User: The target is an anti-sigma factor antagonist from Streptosporangiales.

Target sequence: MQHEHGLTVTLRPHSAHLHTVLVAGDLDHHTAFRLRAALDEIALAPGAGVVIDLSAMTFCDSTGISILVAAHQRAHEAGAALALAGMERDIVYVFQIMGLDRLLALYDTPEEAIAALRRPREG

Starting minibinder: SPQEMQDAKDTAEIFKIIIEALEAGTPIPELQAELQGKFAGASDYIKFSIKNFVAILEILAAN

Co-folded model of the target and the binder:
């Protein structure tokens, strides 16, 4: 079966300080630039949040993981929060075995990630 | 394509080797050497993937 080299990245402001990024298709070295470009459009600052919805991601290679790690690093440096949501179970297992869950906040669903990032900036 | 299919197979094998090495506590330099040796004849894509995975593991070890 041939791999299709397609990725759709949909960036949506969810609220004034929270963006969602829907990733659909293969996240690999051919397509990762699309996610990088979309993330670069988000102005990150203390109190900001980004949810990357990976529920429609069908494939992720090392370049894809590198972009997700870089996105975390950029958010952390800005005092913002980044969450990943909806990854297929086998991909979550690989992340957990590699220890990526110590660095990246993983949620089962985008709704759970959104709820987590909306809380507690009262303050 | 045949190259894309071979790269997919090589990628799966790389993941398996990394997982086994992490479970065994293999030091990153030894894992890097094993991957570089085993995939020395692989495509540039695979060689770049190995560099990416090693860099990711180094970031995790530093944090």
């Amino acid at each position: 079966m041939q791999h299709e080299h397609g990725l759709t990245v949909t960036l949506r402001p969810h609220s004034a300080h929270l963006h969602t990024v829907l990733v659909a298709g293969d996240l690999d070295h051919h397509t990762a630039f699309r996610l990088r470009a979309a993330l670069d459009e988000i102005a990150l600052a203390p109190g900001a949040g980004v949810v990357i919805d990976l529920s429609a991601m069908t494939f992720c290679d090392s370049t894809g993981i590198s972009i997700l790690v870089a996105a975390h690093q950029r958010a952390h440096e800005a005092g913002a929060a980044l969450a990943l949501a909806g990854m297929e179970r086998d991909i979550v297992y690989v992340f957990q075995i590699m220890g990526l869950d110590r660095l990246l906040a993983l949620y089962d669903t985008p709704e759970e990630a959104i709820a987590a990032l909306r809380r507690p900036r009262e303050g | 394509s045949p190259q894309e299919m071979q790269d997919a197979k090589d990628t799966a094998e790389i993941f398996k080797i990394i997982i086994e090495a992490l479970e065994a506590g293999t030091p990153i330099p030894e894992l890097q050497a094993e991957l570089q040796g085993k995939f020395a004849g692989a495509s540039d894509y695979i060689k770049f993937s190995i560099k990416n995975f090693v860099a990711i593991l180094e970031i995790l070890a530093a944090n």

All structures and changes in binding here are predicted, not measured.

The first mutant is E4L+E23R, in binder helix 1. Glu4 has no steady target contact, and Glu23 only grazes target Ile97. Is the pair predicted to strengthen binding?

Expert: No, it probably weakens it. Neither Leu4 nor Arg23 holds a steady contact, so the contacts don't explain the loss. The starting sequence remains the working design.

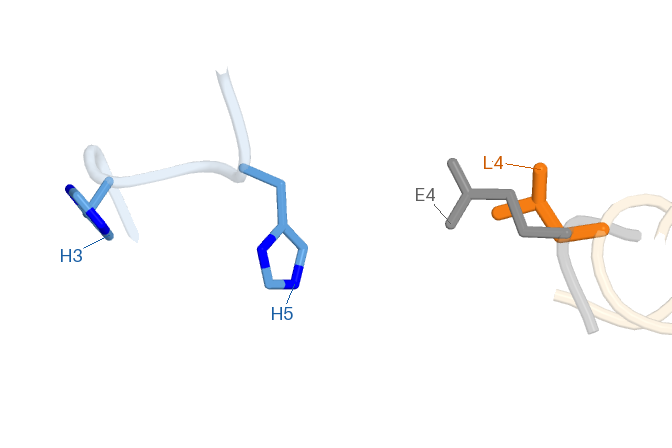
E4L near target His3 and His5, with the old side chain gray, the new one orange and target residues blue. These views use one predicted model apiece and draw its polar contacts as dashes; only those that persist from model to model count as bonds in the text.

User: In binder helix 3, Ser49 hydrogen-bonds to target Ser62 and Ile56 rests against target Ile65. Sort S49R+I56S by prediction: stronger binder, weaker binder, or no change.

Expert: A much weaker predicted binder, with no reliable placement on the target. Arginine may crowd a small polar site while serine gives up hydrophobic packing, but their effects can't be separated.

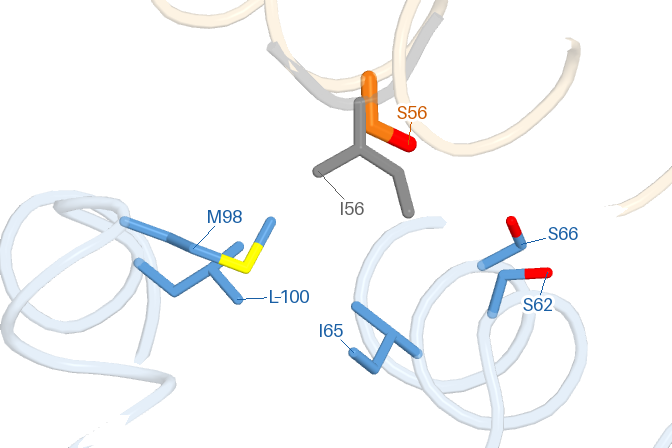
I56S laid onto the earlier design's pose, with target Ser62, Ile65, Ser66, Met98 and Leu100.

User: Asn63, at the binder's tail, lies against target Leu103. What does N63E do to the computed strength of the complex?

Expert: Nothing notable. Glu63 lies against the same leucine, suggesting that this contact doesn't need an amide. The swap is not kept.

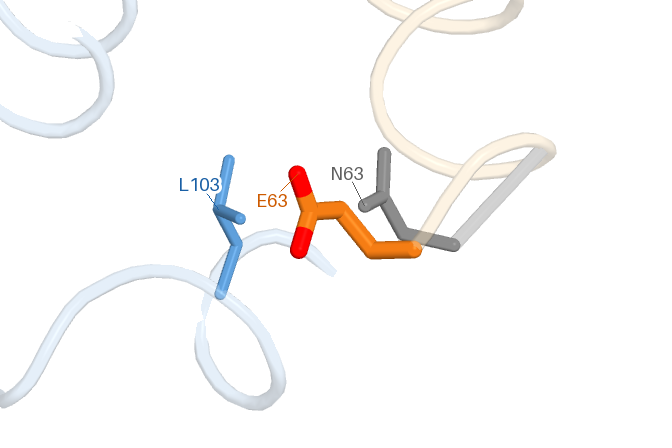
N63E beside target Leu103.

User: Tyr45 in binder helix 3 leans on target His29 and hydrogen-bonds to target Asp61. After Y45N, is the binder expected to attach better?

Expert: No, it is expected to attach far less well, and no clear bound arrangement emerges. Asparagine is probably too short to replace either the ring's packing or the hydroxyl's bond.

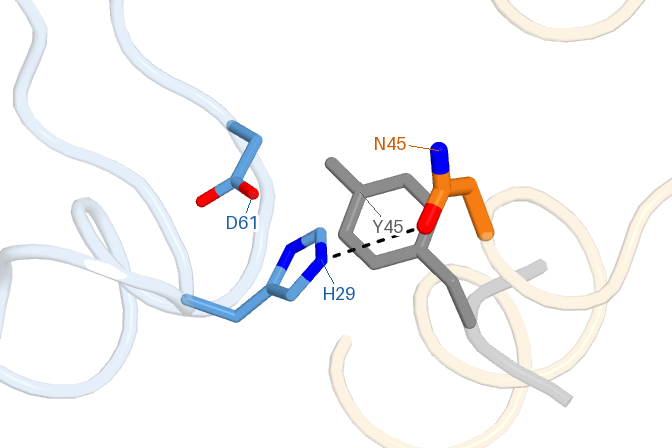
Y45N with target His29 and Asp61.

User: Leu22 in binder helix 1 touches target Met98. Is L22R predicted to strengthen binding?

Expert: Yes, likely. Arg22 still touches Met98 and adds hydrogen bonds to the backbone of target Ile97 and Met98. Its hydrocarbon stem seems to stand in for leucine while its tip reaches carbonyls at the end of a target helix. L22R enters the working design.

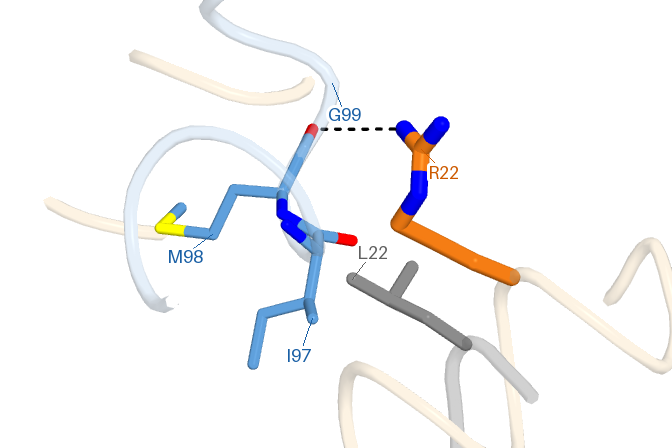
L22R with target Ile97, Met98 and Gly99.

User: Asn52 in binder helix 3 sits against target Ser62 and hydrogen-bonds to it and to neighboring Thr63. Where do the predictions put N52Y: stronger, weaker or unchanged?

Expert: Far weaker. The mutant has no dependable docked position. A bulky ring probably cannot fit where the compact amide pairs with both polar target residues.

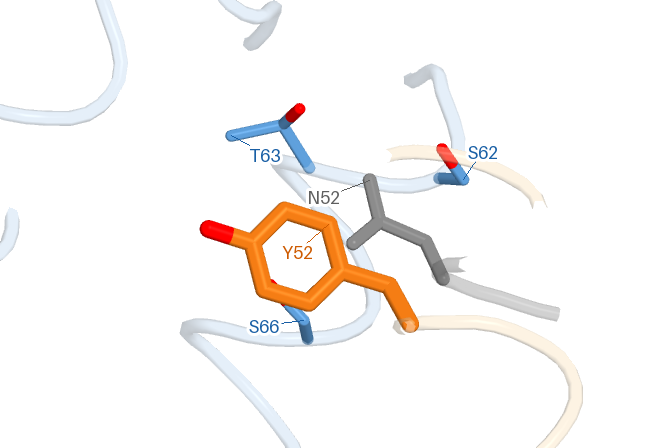
N52Y with target Ser62, Thr63 and Ser66.

User: Binder Arg22 bonds to the backbone of target Ile97 and Met98, and binder Asn63 touches target Leu103. What does R22F+N63G do to the modelled complex?

Expert: It greatly weakens predicted binding, leaving the binder's placement uncertain. Phenylalanine cannot make arginine's hydrogen bonds, and glycine has no side chain to offer Leu103. Either loss could contribute.

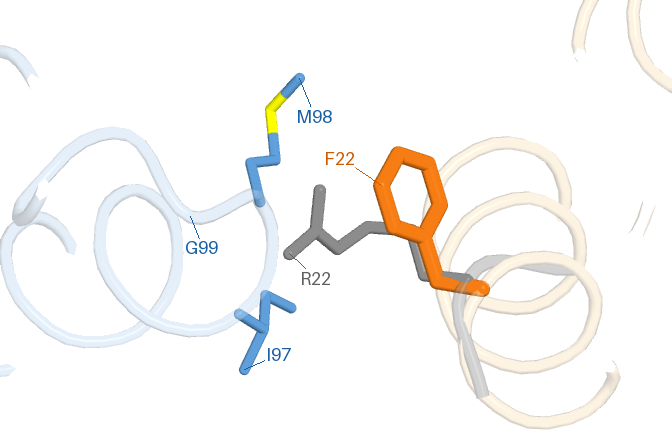
R22F laid onto the earlier design's pose, with target Ile97, Met98 and Gly99.

User: In the working design, Tyr45 both touches and hydrogen-bonds to target Asp61. Is the binder predicted to attach better after Y45F?

Expert: No, much less well. Phe45 rests on target His29 but loses the Asp61 bond, and a new contact between binder Ile56 and target Val69 doesn't compensate. Since only the hydroxyl is removed, its bond to the carboxylate looks essential.

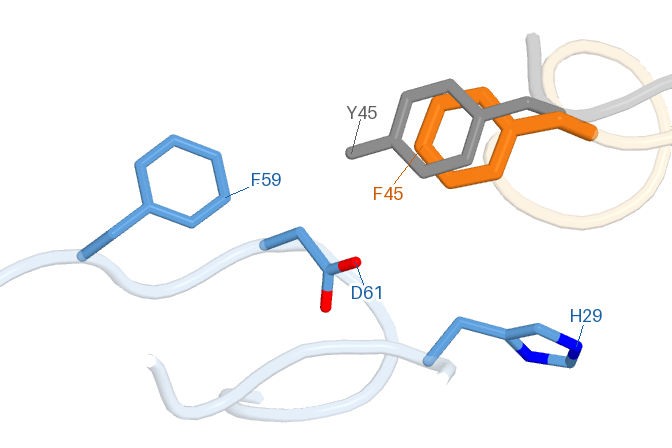
Y45F with target His29, Phe59 and Asp61.

User: Glu4 in binder helix 1 now brushes target Met1, Gln2 and His3. Is E4M expected to strengthen binding?

Expert: No, it is probably neutral. Binder Met4 makes no lasting target contact, which suggests that this position adds little to the interface. Glu4 stays.

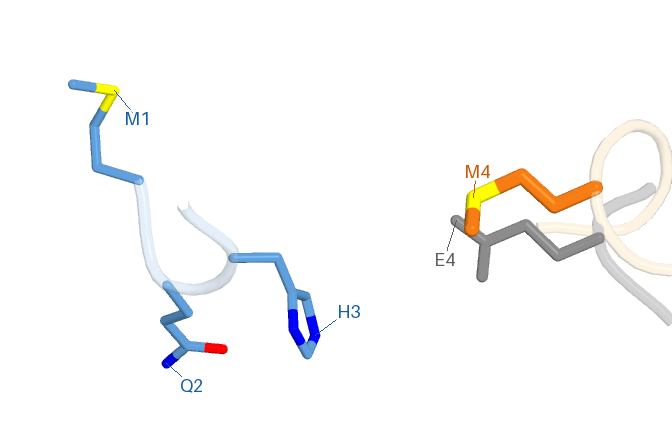
E4M near target Met1, Gln2 and His3.

User: Binder Tyr45 and Ser49 hydrogen-bond to target Asp61 and Ser62, respectively. Which predicted bin fits Y45F+S49Q: stronger binder, weaker binder, or no change?

Expert: Weaker binder, by a wide margin, and no convincing complex is modelled. Losing the tyrosine hydroxyl is already very costly alone, so this says little about whether glutamine suits position 49.

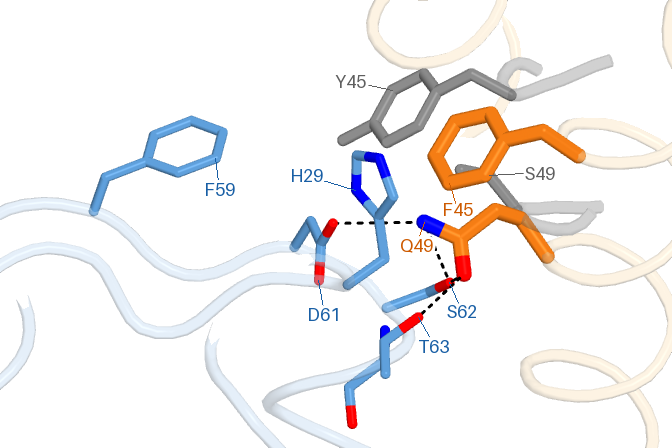
Y45F+S49Q with target His29, Phe59, Asp61, Ser62 and Thr63.

User: Ile19 in binder helix 1 meets target Ile97, while Leu60 in helix 3 nestles against target Gly99, Leu100 and Leu103. What does I19T+L60H do to predicted binding?

Expert: It weakens it sharply. Thr19 hardly reaches Ile97, and His60 bonds to the Gly99 backbone but leaves both leucines. Elsewhere, binder Ile18 and Ile56 gain packing, but binder Phe15 loses target Met98, and hydrogen bonds from binder Arg22 to Met98 and binder Asn52 to target Thr63 disappear. More polar side chains may shift the fit on this hydrophobic surface, though neither swap can be blamed alone.

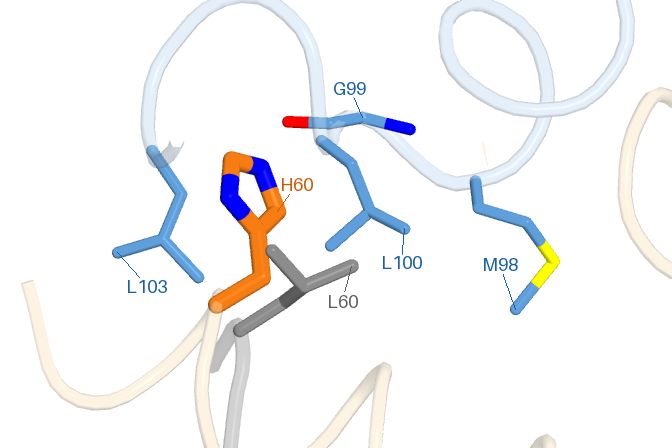
L60H with target Met98, Gly99, Leu100 and Leu103.

User: Phe15 in binder helix 1 presses on target Val94 and Met98. After F15L, is the binder expected to attach better?

Expert: Yes, it is predicted to attach better. Leu15 keeps the Val94 contact, and binder Ile56 now reaches target Leu100. The smaller hydrophobic side chain may let the surrounding surfaces settle together. F15L joins the working design.

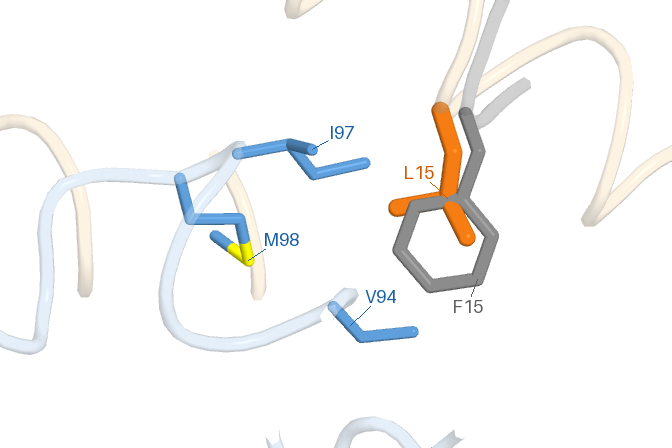
F15L with target Val94, Ile97 and Met98.

User: Binder Arg22 now bonds to the backbone of target Ile97 and touches Met98, but sits near the like charge of target Arg102. Is R22Y predicted to strengthen binding?

Expert: No, it probably weakens it greatly. Tyr22 lies against Ile97 without the backbone bond or the Met98 contact. Those interactions apparently outweigh any relief from charge repulsion, so Arg22 stays.

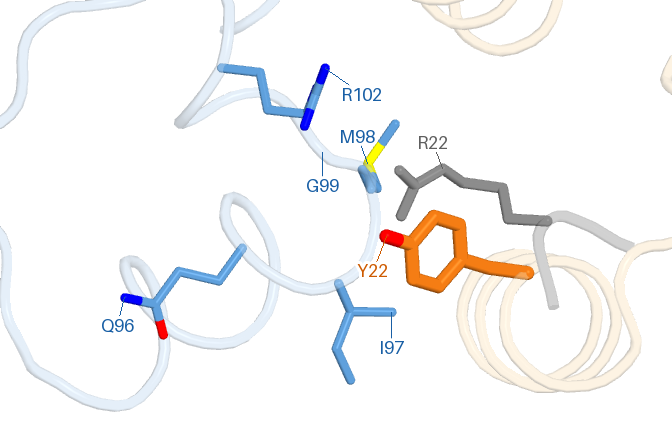
R22Y with target Gln96, Ile97, Met98, Gly99 and Arg102.

User: Binder Ile19 still rests on target Ile97. How does I19K sort in the predictions: stronger, weaker or unchanged?

Expert: Stronger. Lys19 keeps the Ile97 contact, and binder Ile18 gains one with target Met98. Lysine's long stem can plausibly pack while its charge stays in water. No salt bridge appears, so the contacts only partly explain the gain. I19K is carried forward.

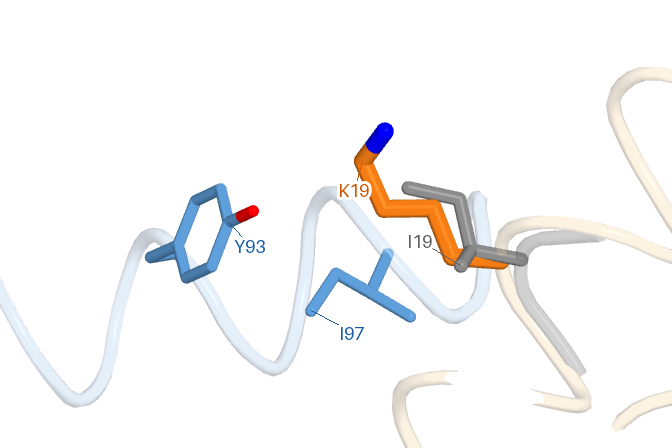
I19K with target Tyr93 and Ile97.

User: Binder Ile56 contacts target Ile65, Met98 and Leu100, and binder Asn63 contacts target Leu103. What does I56T+N63Q do to the computed strength of the complex?

Expert: Nothing notable. Thr56 loses Ile65 but holds Met98 and Leu100, while Gln63 stays on Leu103. Threonine's branched shape and methyl group may preserve enough packing. The working design is unchanged.

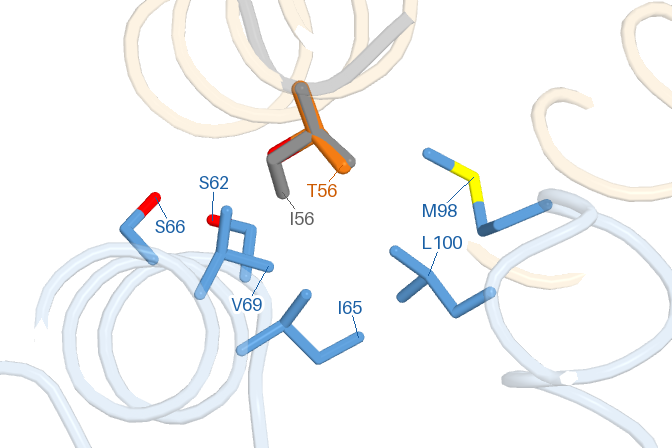
I56T with target Ser62, Ile65, Ser66, Val69, Met98 and Leu100.

User: In binder helix 3, Phe48 skims target Thr63, and Leu60 contacts target Gly99, Leu100 and Leu103. After F48Q+L60V, is the binder expected to attach better?

Expert: Yes, its predicted attachment improves. Gln48 has no steady target contact, and Val60 keeps Gly99 and Leu100. Binder Ile18 now reaches target Ile97, and binder Lys19 reaches target Tyr93. Valine may let helix 1 sit closer, or glutamine may better suit a position at the rim, but neither swap is tested alone. Both enter the working design.

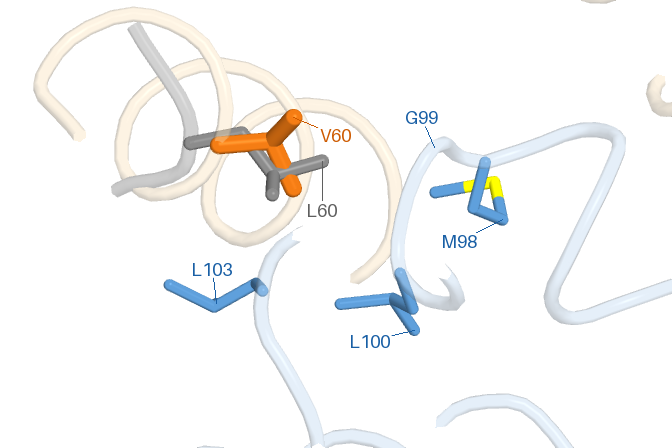
L60V with target Met98, Gly99, Leu100 and Leu103.

User: Which design ranks best overall?

Expert: The one carrying F15L+I19K+L22R+F48Q+L60V. It has a confidently modelled interface and is predicted to bind far better than the start.

Its sequence: SPQEMQDAKDTAEILKIIKEAREAGTPIPELQAELQGKFAGASDYIKQSIKNFVAILEIVAAN

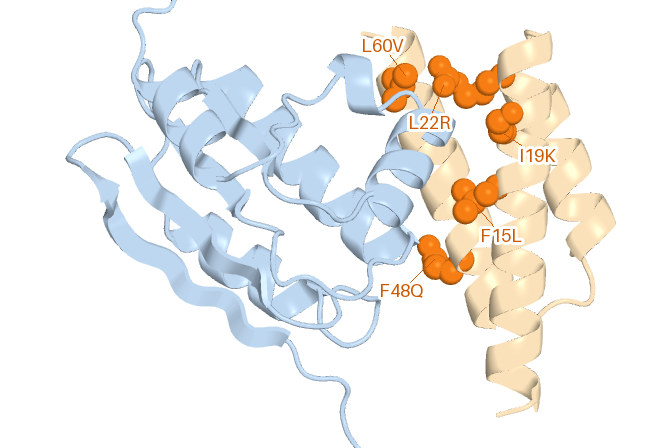
The final complex, with the target pale blue, the binder pale orange and side chains that differ from the start as orange spheres.

User: What does this target want from a binder?

Expert: The predictions favor precise hydrogen bonding beside a hydrophobic patch. On the polar side, binder Tyr45 bonds to target Asp61, binder Ser49 to target Ser62, and binder Asn52 to target Ser62 and Thr63. Tyrosine at 45 and asparagine at 52 look hard to replace, while the case for a small residue at 49 rests on paired swaps.

Against target Val94, Ile97, Met98 and Leu100, they favor moderately sized aliphatic binder residues: leucine at 15, isoleucine at 56, where threonine seems tolerated, and valine at 60, at least alongside Gln48. Binder Ile18, Phe53, Leu57 and Ile59 add packing but are untested. Long basic side chains suit the patch's edge, with binder Lys19 lying along target Tyr93 and Ile97, and binder Arg22 bonding to the target backbone. Binder positions 4 and 63 tolerate some variation.

The predictions argue against removing the hydroxyl at binder position 45 or putting aromatic rings at 22 or 52. Less certainly, because they appear only in pairs, they also disfavor long side chains at 49, serine at 56, threonine at 19 and histidine at 60.